Variants of a minibinder against nitroreductase

Target nitroreductase: MGFRALVLTTTGAKTGAERTTPVGYFPDEDGSWLIVASANGAAGNPGWYYNIGAHPDKVRAEVDGRTVAVAPQQLRGPEREAAWKRITAAAPRFAQYQKKTDRELPIIRLTPQY

Starting minibinder: GMSREQLNEALVRLFRLKAESGPSISSAFREKFQMAFVLFEESGGDSDNDRIEELLEEAARYDSDAREILAEYQ

Predicted structure:
């Protein structure tokens, strides 16, 4: 199946309200999941990105009917670049998203906390 | 038409329906749902909401539970 999505649950940075949104994901080598803050708008990161930053201990991912708490980590430097290469090879549309904006699209690793 | 917030909610509910149904989901539903999801992800605002809704309605032709979910937004 070439299409993978999860339901991401975060806590509103300002409101404290629980938020859910569907996000495409990519499997990582260690059983974690990669998500990309490609945006619901031209200029800024999606709301869930800021929610994760404000409340990183209150993040859950629902994958294949199973909900688990996850530890989020923004990838940086060579690790981010290696992930970006794999992501754009698997889903070329992300290269097109990157062309639409001057910001470097954040990549977040979600590590399940079983 | 559905707002972006309503589309977000519907996509989550339909995604969960798909997870519960497993391999019994029709390929036609899966194809149209995937098109709607990708367009929603690519859209930066409300300009594509009508097209996303249309794709979800097309998907729901192949799944009565999905039709019931979308009817809540009529």

Nothing here rests on measurement; every structure and outcome is a computed prediction.

1. Q: Binder G44, in a loop, only grazes target N40 and G41. Is predicted binding preserved, improved, or reduced following G44Y? A: Preserved. The tyrosine rests against target A42, a contact that seems to add little. The starting design remains the parent sequence, the best design so far and the basis of the next variant.

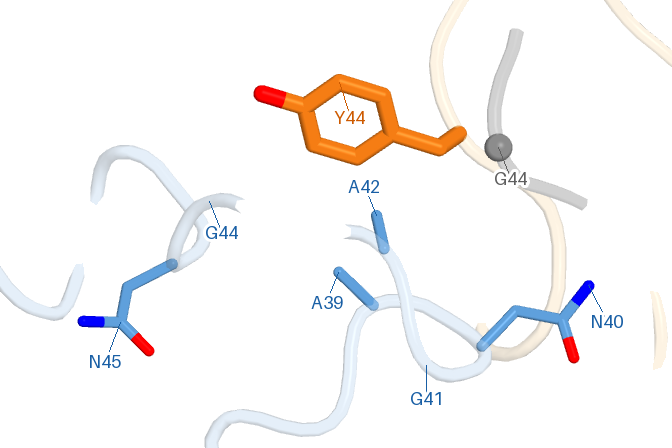
G44Y near target N40, G41 and A42, with the old side chain gray, the new one orange and target residues blue. These views use one predicted model apiece and draw its polar contacts as dashes; the text goes by what most predictions agree on, which may be fewer bonds.

2. Q: V12, in the binder's first helix, packs against target V7, T21 and P22, while E41, in its second, forms a salt bridge with target R93. Is V12F+E41N predicted to be the better binder? A: No, predicted far worse. The binder cannot be placed reliably. The large ring may crowd the target's strands, and asparagine lacks the charge for the bridge, but the two effects cannot be separated.

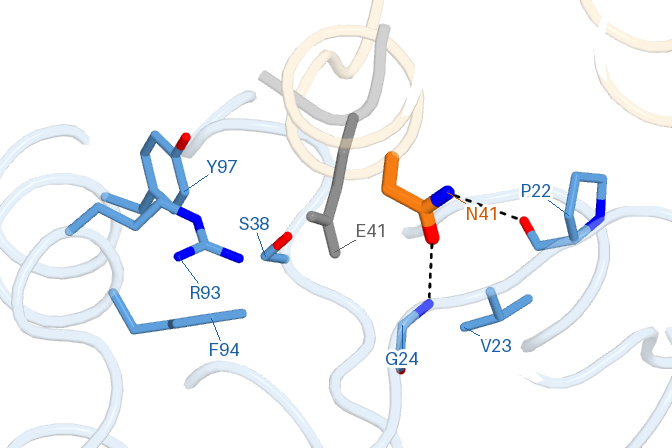
E41N near target G24, R93 and Y97.

3. Q: Would V12R, at the binder valine that meets target V7, T21 and P22, make the binder better? A: Probably not; it looks far worse. No dependable bound arrangement emerges. A long, charged side chain likely suits this mostly nonpolar patch poorly.

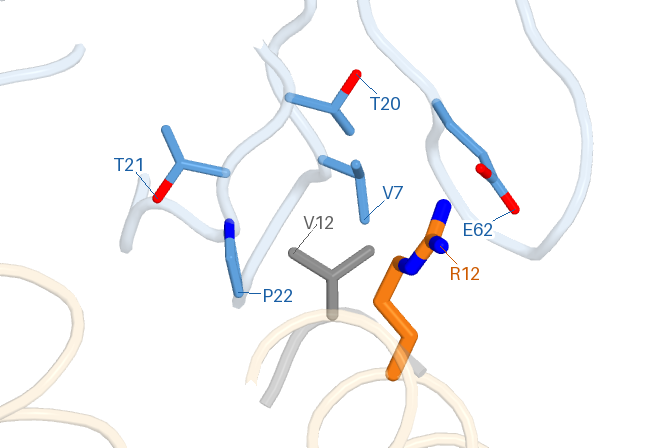
V12R with target V7, T20, T21, P22 and E62.

4. Q: Is predicted binding preserved, improved, or reduced following V12A, which trims the same valine beside target V7, T21 and P22? A: Reduced. The binder's placement is again uncertain. Alanine is nonpolar but probably too short to fill the space against these strands.

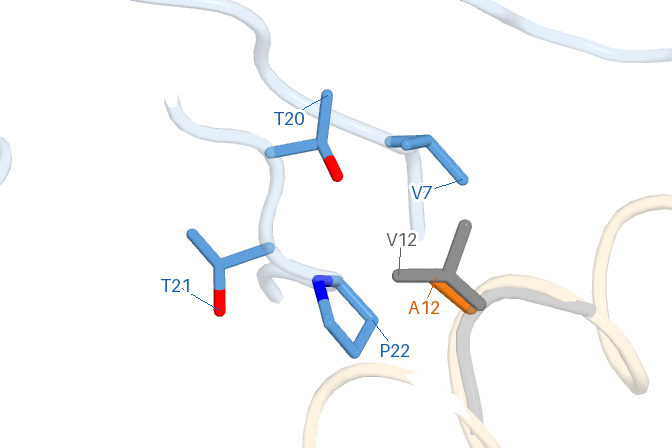
V12A with target V7, T20, T21 and P22.

5. Q: Binder R16, in the first helix, forms a salt bridge with target E62, and binder G44 brushes target N40 and G41. Is R16K+G44T predicted to be the better binder? A: No, predicted worse. Lysine keeps the bridge and adds target V7, while threonine finds no lasting contact. Binder F15, K18 and F33 pick up target M1, and F15 leaves target L6. Lysine may be an imperfect substitute for arginine's broad charged tip, but either edit could be responsible.

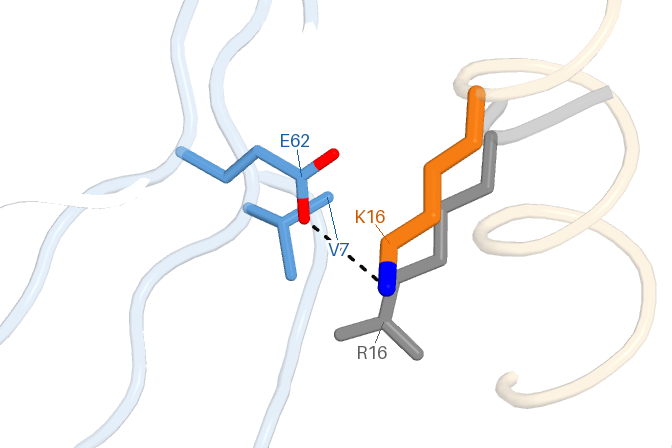
R16K with target V7 and E62.

6. Q: Binder L11, in the first helix, lies against target P22. Would L11I make the binder better? A: Probably, yes. Isoleucine keeps that contact. Binder F15 and K18 gain target M1, while F15 loses target L6 and V7, and binder N8 loses its hydrogen bond to target T21. These shifts do not clearly explain the gain. L11I joins the parent sequence.

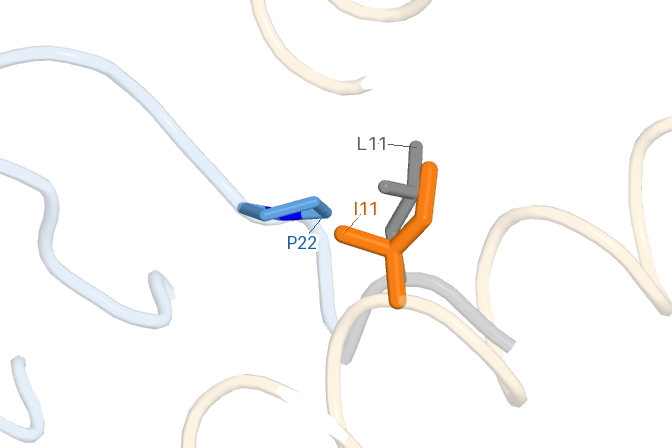
L11I beside target P22.

7. Q: Binder N8, in the first helix, hydrogen-bonds to the backbone of target T20, and binder F33, in the second, touches target F3. Is predicted binding preserved, improved, or reduced following N8D+F33I? A: Greatly reduced. The modelled complex is too uncertain to read. Aspartate's side chain cannot donate a hydrogen bond as asparagine's can, and isoleucine has no aromatic ring; either loss might matter.

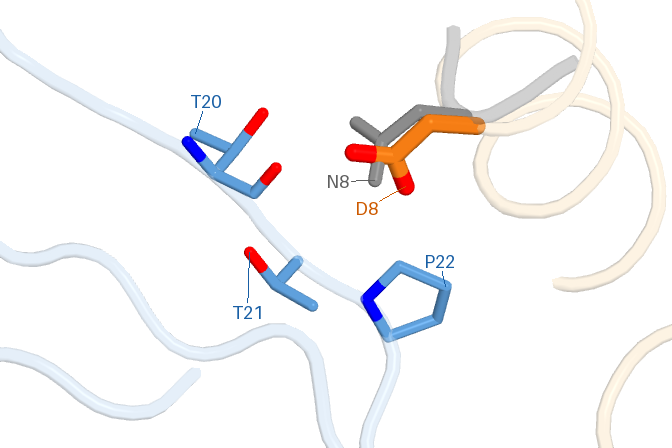
N8D, with the variant overlaid on the earlier design's pose, near target T20, T21 and P22.

8. Q: Binder E42, in the second helix, packs against target Y97 and hydrogen-bonds to it. Is E42D predicted to be the better binder? A: No, predicted comparable. Aspartate keeps both interactions and adds packing and a backbone hydrogen bond with target N40. The shorter acid apparently serves about as well, and the parent sequence keeps E42.

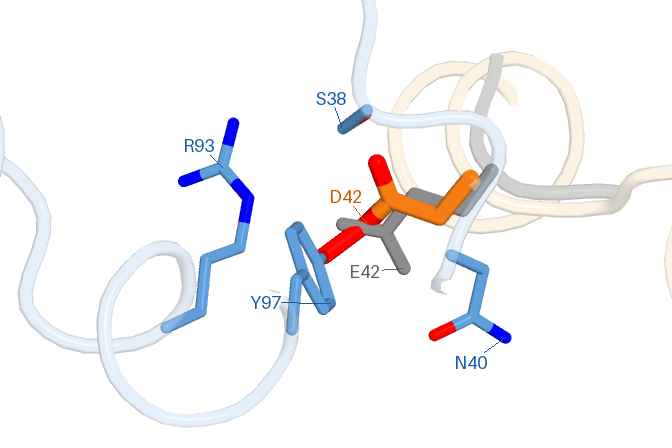
E42D with target S38, N40, R93 and Y97.

9. Q: Binder R16 pairs with target E62, and binder Q34, in the second helix, leans on target F3. Would R16N+Q34L make the binder better? A: Probably not; it looks far worse. The binder has no convincing placement. Short, neutral asparagine cannot form the salt bridge, a plausible cause, although Q34L may contribute.

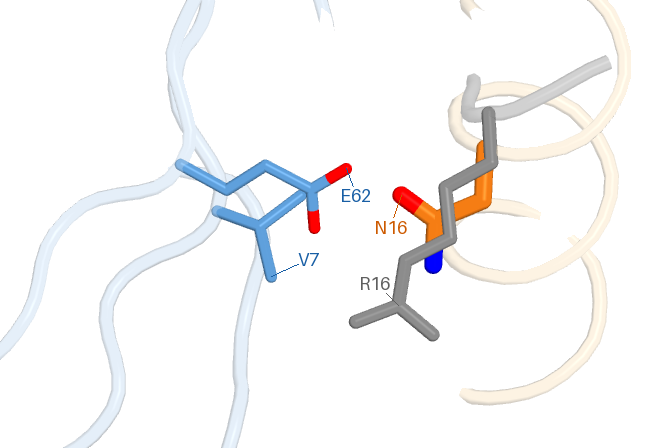
R16N with target V7 and E62.

10. Q: Is predicted binding preserved, improved, or reduced following R16L alone, which replaces the binder's salt-bridge partner for target E62? A: Greatly reduced. Leucine touches target V7 and E62 but forms no bridge. Binder F15 regains target V7, and binder F37 loses target G24. Nonpolar packing seems unable to replace the charge pair.

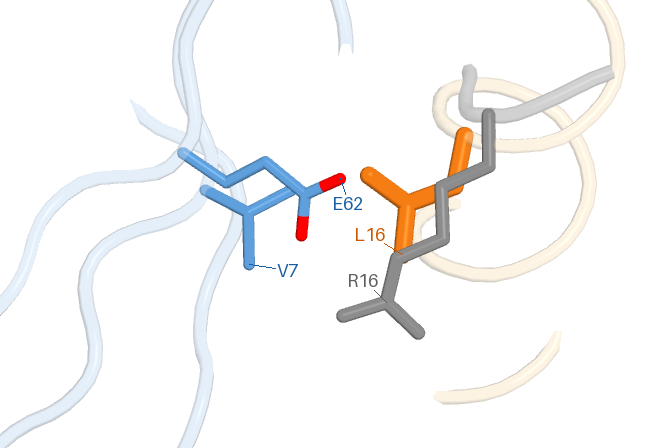
R16L with target V7 and E62.

11. Q: Binder V12 now contacts target V7 and P22, and binder V38, in the second helix, sits against target R93. Is V12I+V38E predicted to be the better binder? A: Yes, predicted better. Isoleucine keeps its position's contacts and also reaches target T20 and T21, while glutamate adds a salt bridge to R93. Binder F15 loses target M1. Fuller packing, the new charge pair or both may account for the gain. Both edits enter the parent sequence.

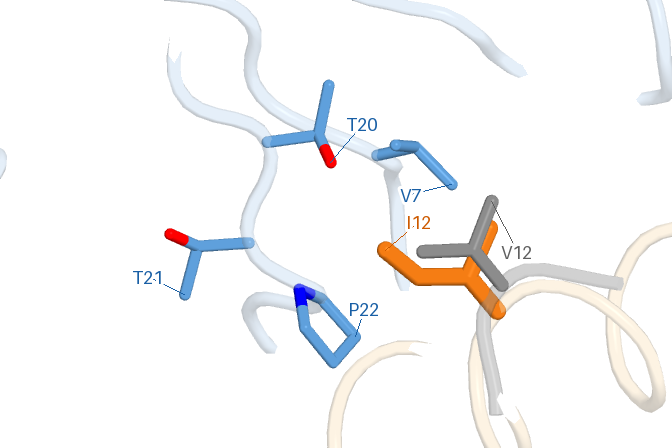
V12I with target V7, T20, T21 and P22.

12. Q: In this parent sequence, binder E42 touches target Y97 and forms a salt bridge with target K100. Would E42D make the binder better here? A: Probably not; it looks unchanged. Aspartate keeps both contacts, and binder E41 gains packing and a hydrogen bond with Y97. The acid's length again seems unimportant, and E42 stays.

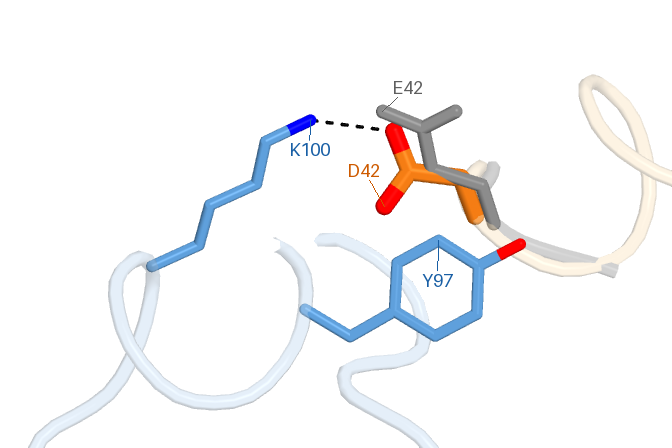
E42D with target Y97 and K100.

13. Q: Binder F37, in the second helix, spans target F3, A5, P22, V23 and G24. Is predicted binding preserved, improved, or reduced following F37V? A: Greatly reduced. Valine only just reaches P22, and binder E41 loses its bridge to target R93 while gaining contact with V23. The broad ring probably anchors the helix across a surface that valine cannot cover.

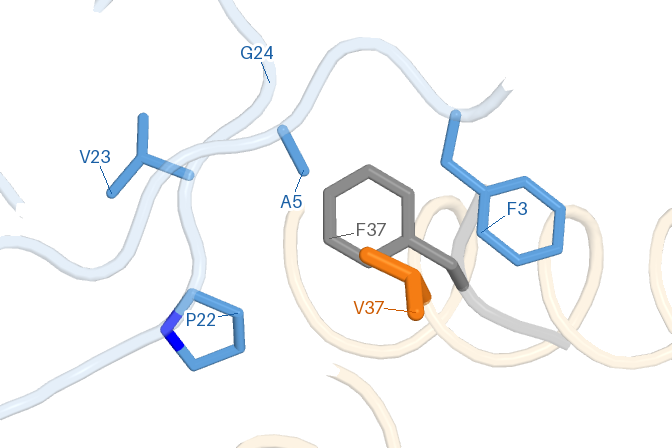
F37V with target F3, A5, P22, V23 and G24.

14. Q: Binder F15, in the first helix, contacts target F3, A5 and P22. Is F15I predicted to be the better binder? A: Yes, predicted better. Isoleucine retains A5 and P22 but gives up F3. A compact side chain may sit more easily here, though the contacts alone do not explain the gain. The parent sequence takes on F15I.

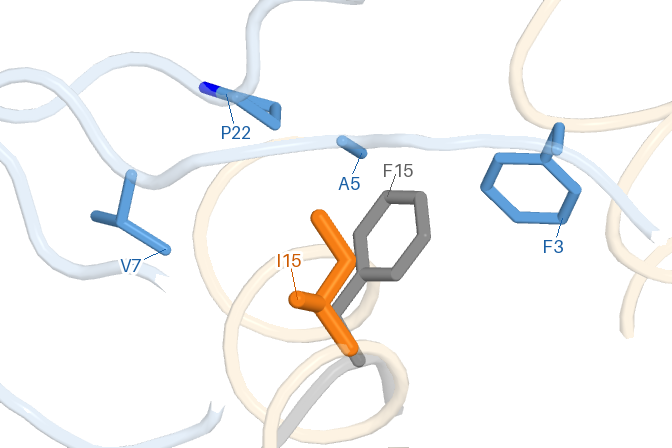
F15I with target F3, A5, V7 and P22.

15. Q: The backbone of binder G44 now hydrogen-bonds to target N40. Would G44H make the binder better? A: Probably not; it looks unchanged. Histidine replaces that bond with packing against target N40 and A42, perhaps an even trade. G44 stays.

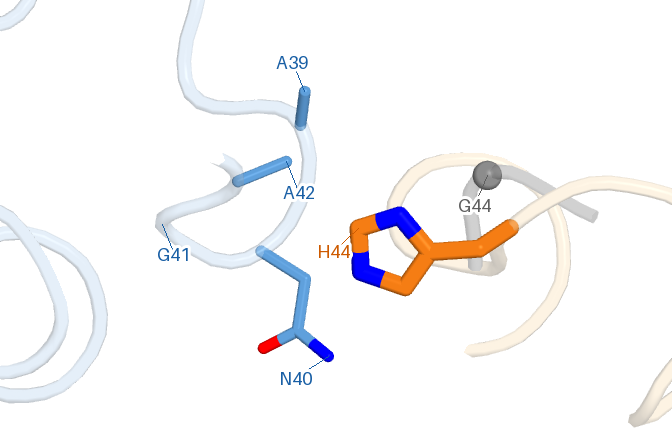
G44H with target A39, N40, G41 and A42.

16. Q: Binder E42 rests on target Y97. Is predicted binding preserved, improved, or reduced following E42L? A: Preserved. Leucine also meets Y97, and its backbone hydrogen-bonds to that of target N40. Charge therefore appears dispensable at this position. The edit is not carried forward.

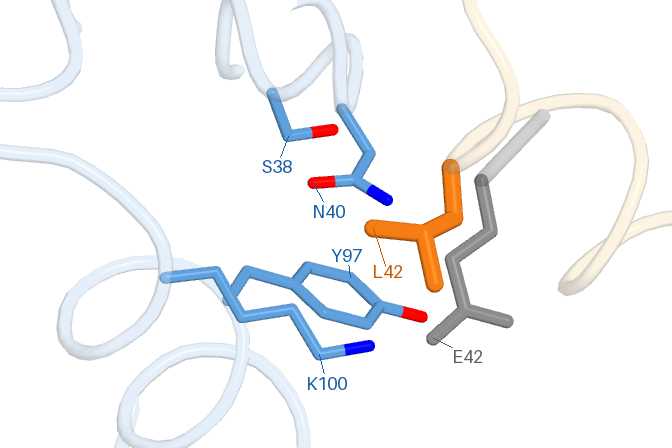
E42L with target S38, N40, Y97 and K100.

The best design overall carries L11I+V12I+F15I+V38E and is predicted to bind far better than the start: GMSREQLNEAIIRLIRLKAESGPSISSAFREKFQMAFELFEESGGDSDNDRIEELLEEAARYDSDAREILAEYQ

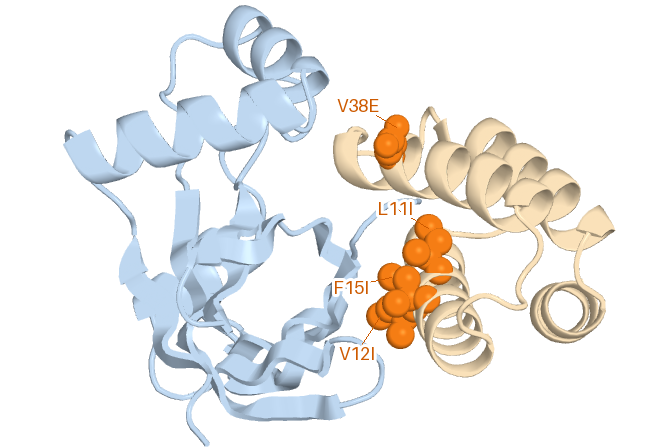
The final complex, with the target pale blue, the binder pale orange and side chains that differ from the start as orange spheres.

For this target, the predictions favor a closely fitted nonpolar face over target A5, V7 and P22. On the binder, that means a broad aromatic ring at 37 and isoleucine at 11, 12 and 15. Around this core, they favor binder R16 opposite target E62 and binder E38 and E41 opposite target R93, although the benefit of I12 and E38 is seen only jointly. The best design also keeps binder N8 on the backbone of target T20 and binder F33 and Q34 on target F3; none of these three is tested alone.

Binder positions 42 and 44 accept the replacements tried with little predicted effect. The predictions argue against shrinking F37 to valine, removing the positive charge at 16, or putting a very small, long and charged, or possibly bulky aromatic side chain at 12.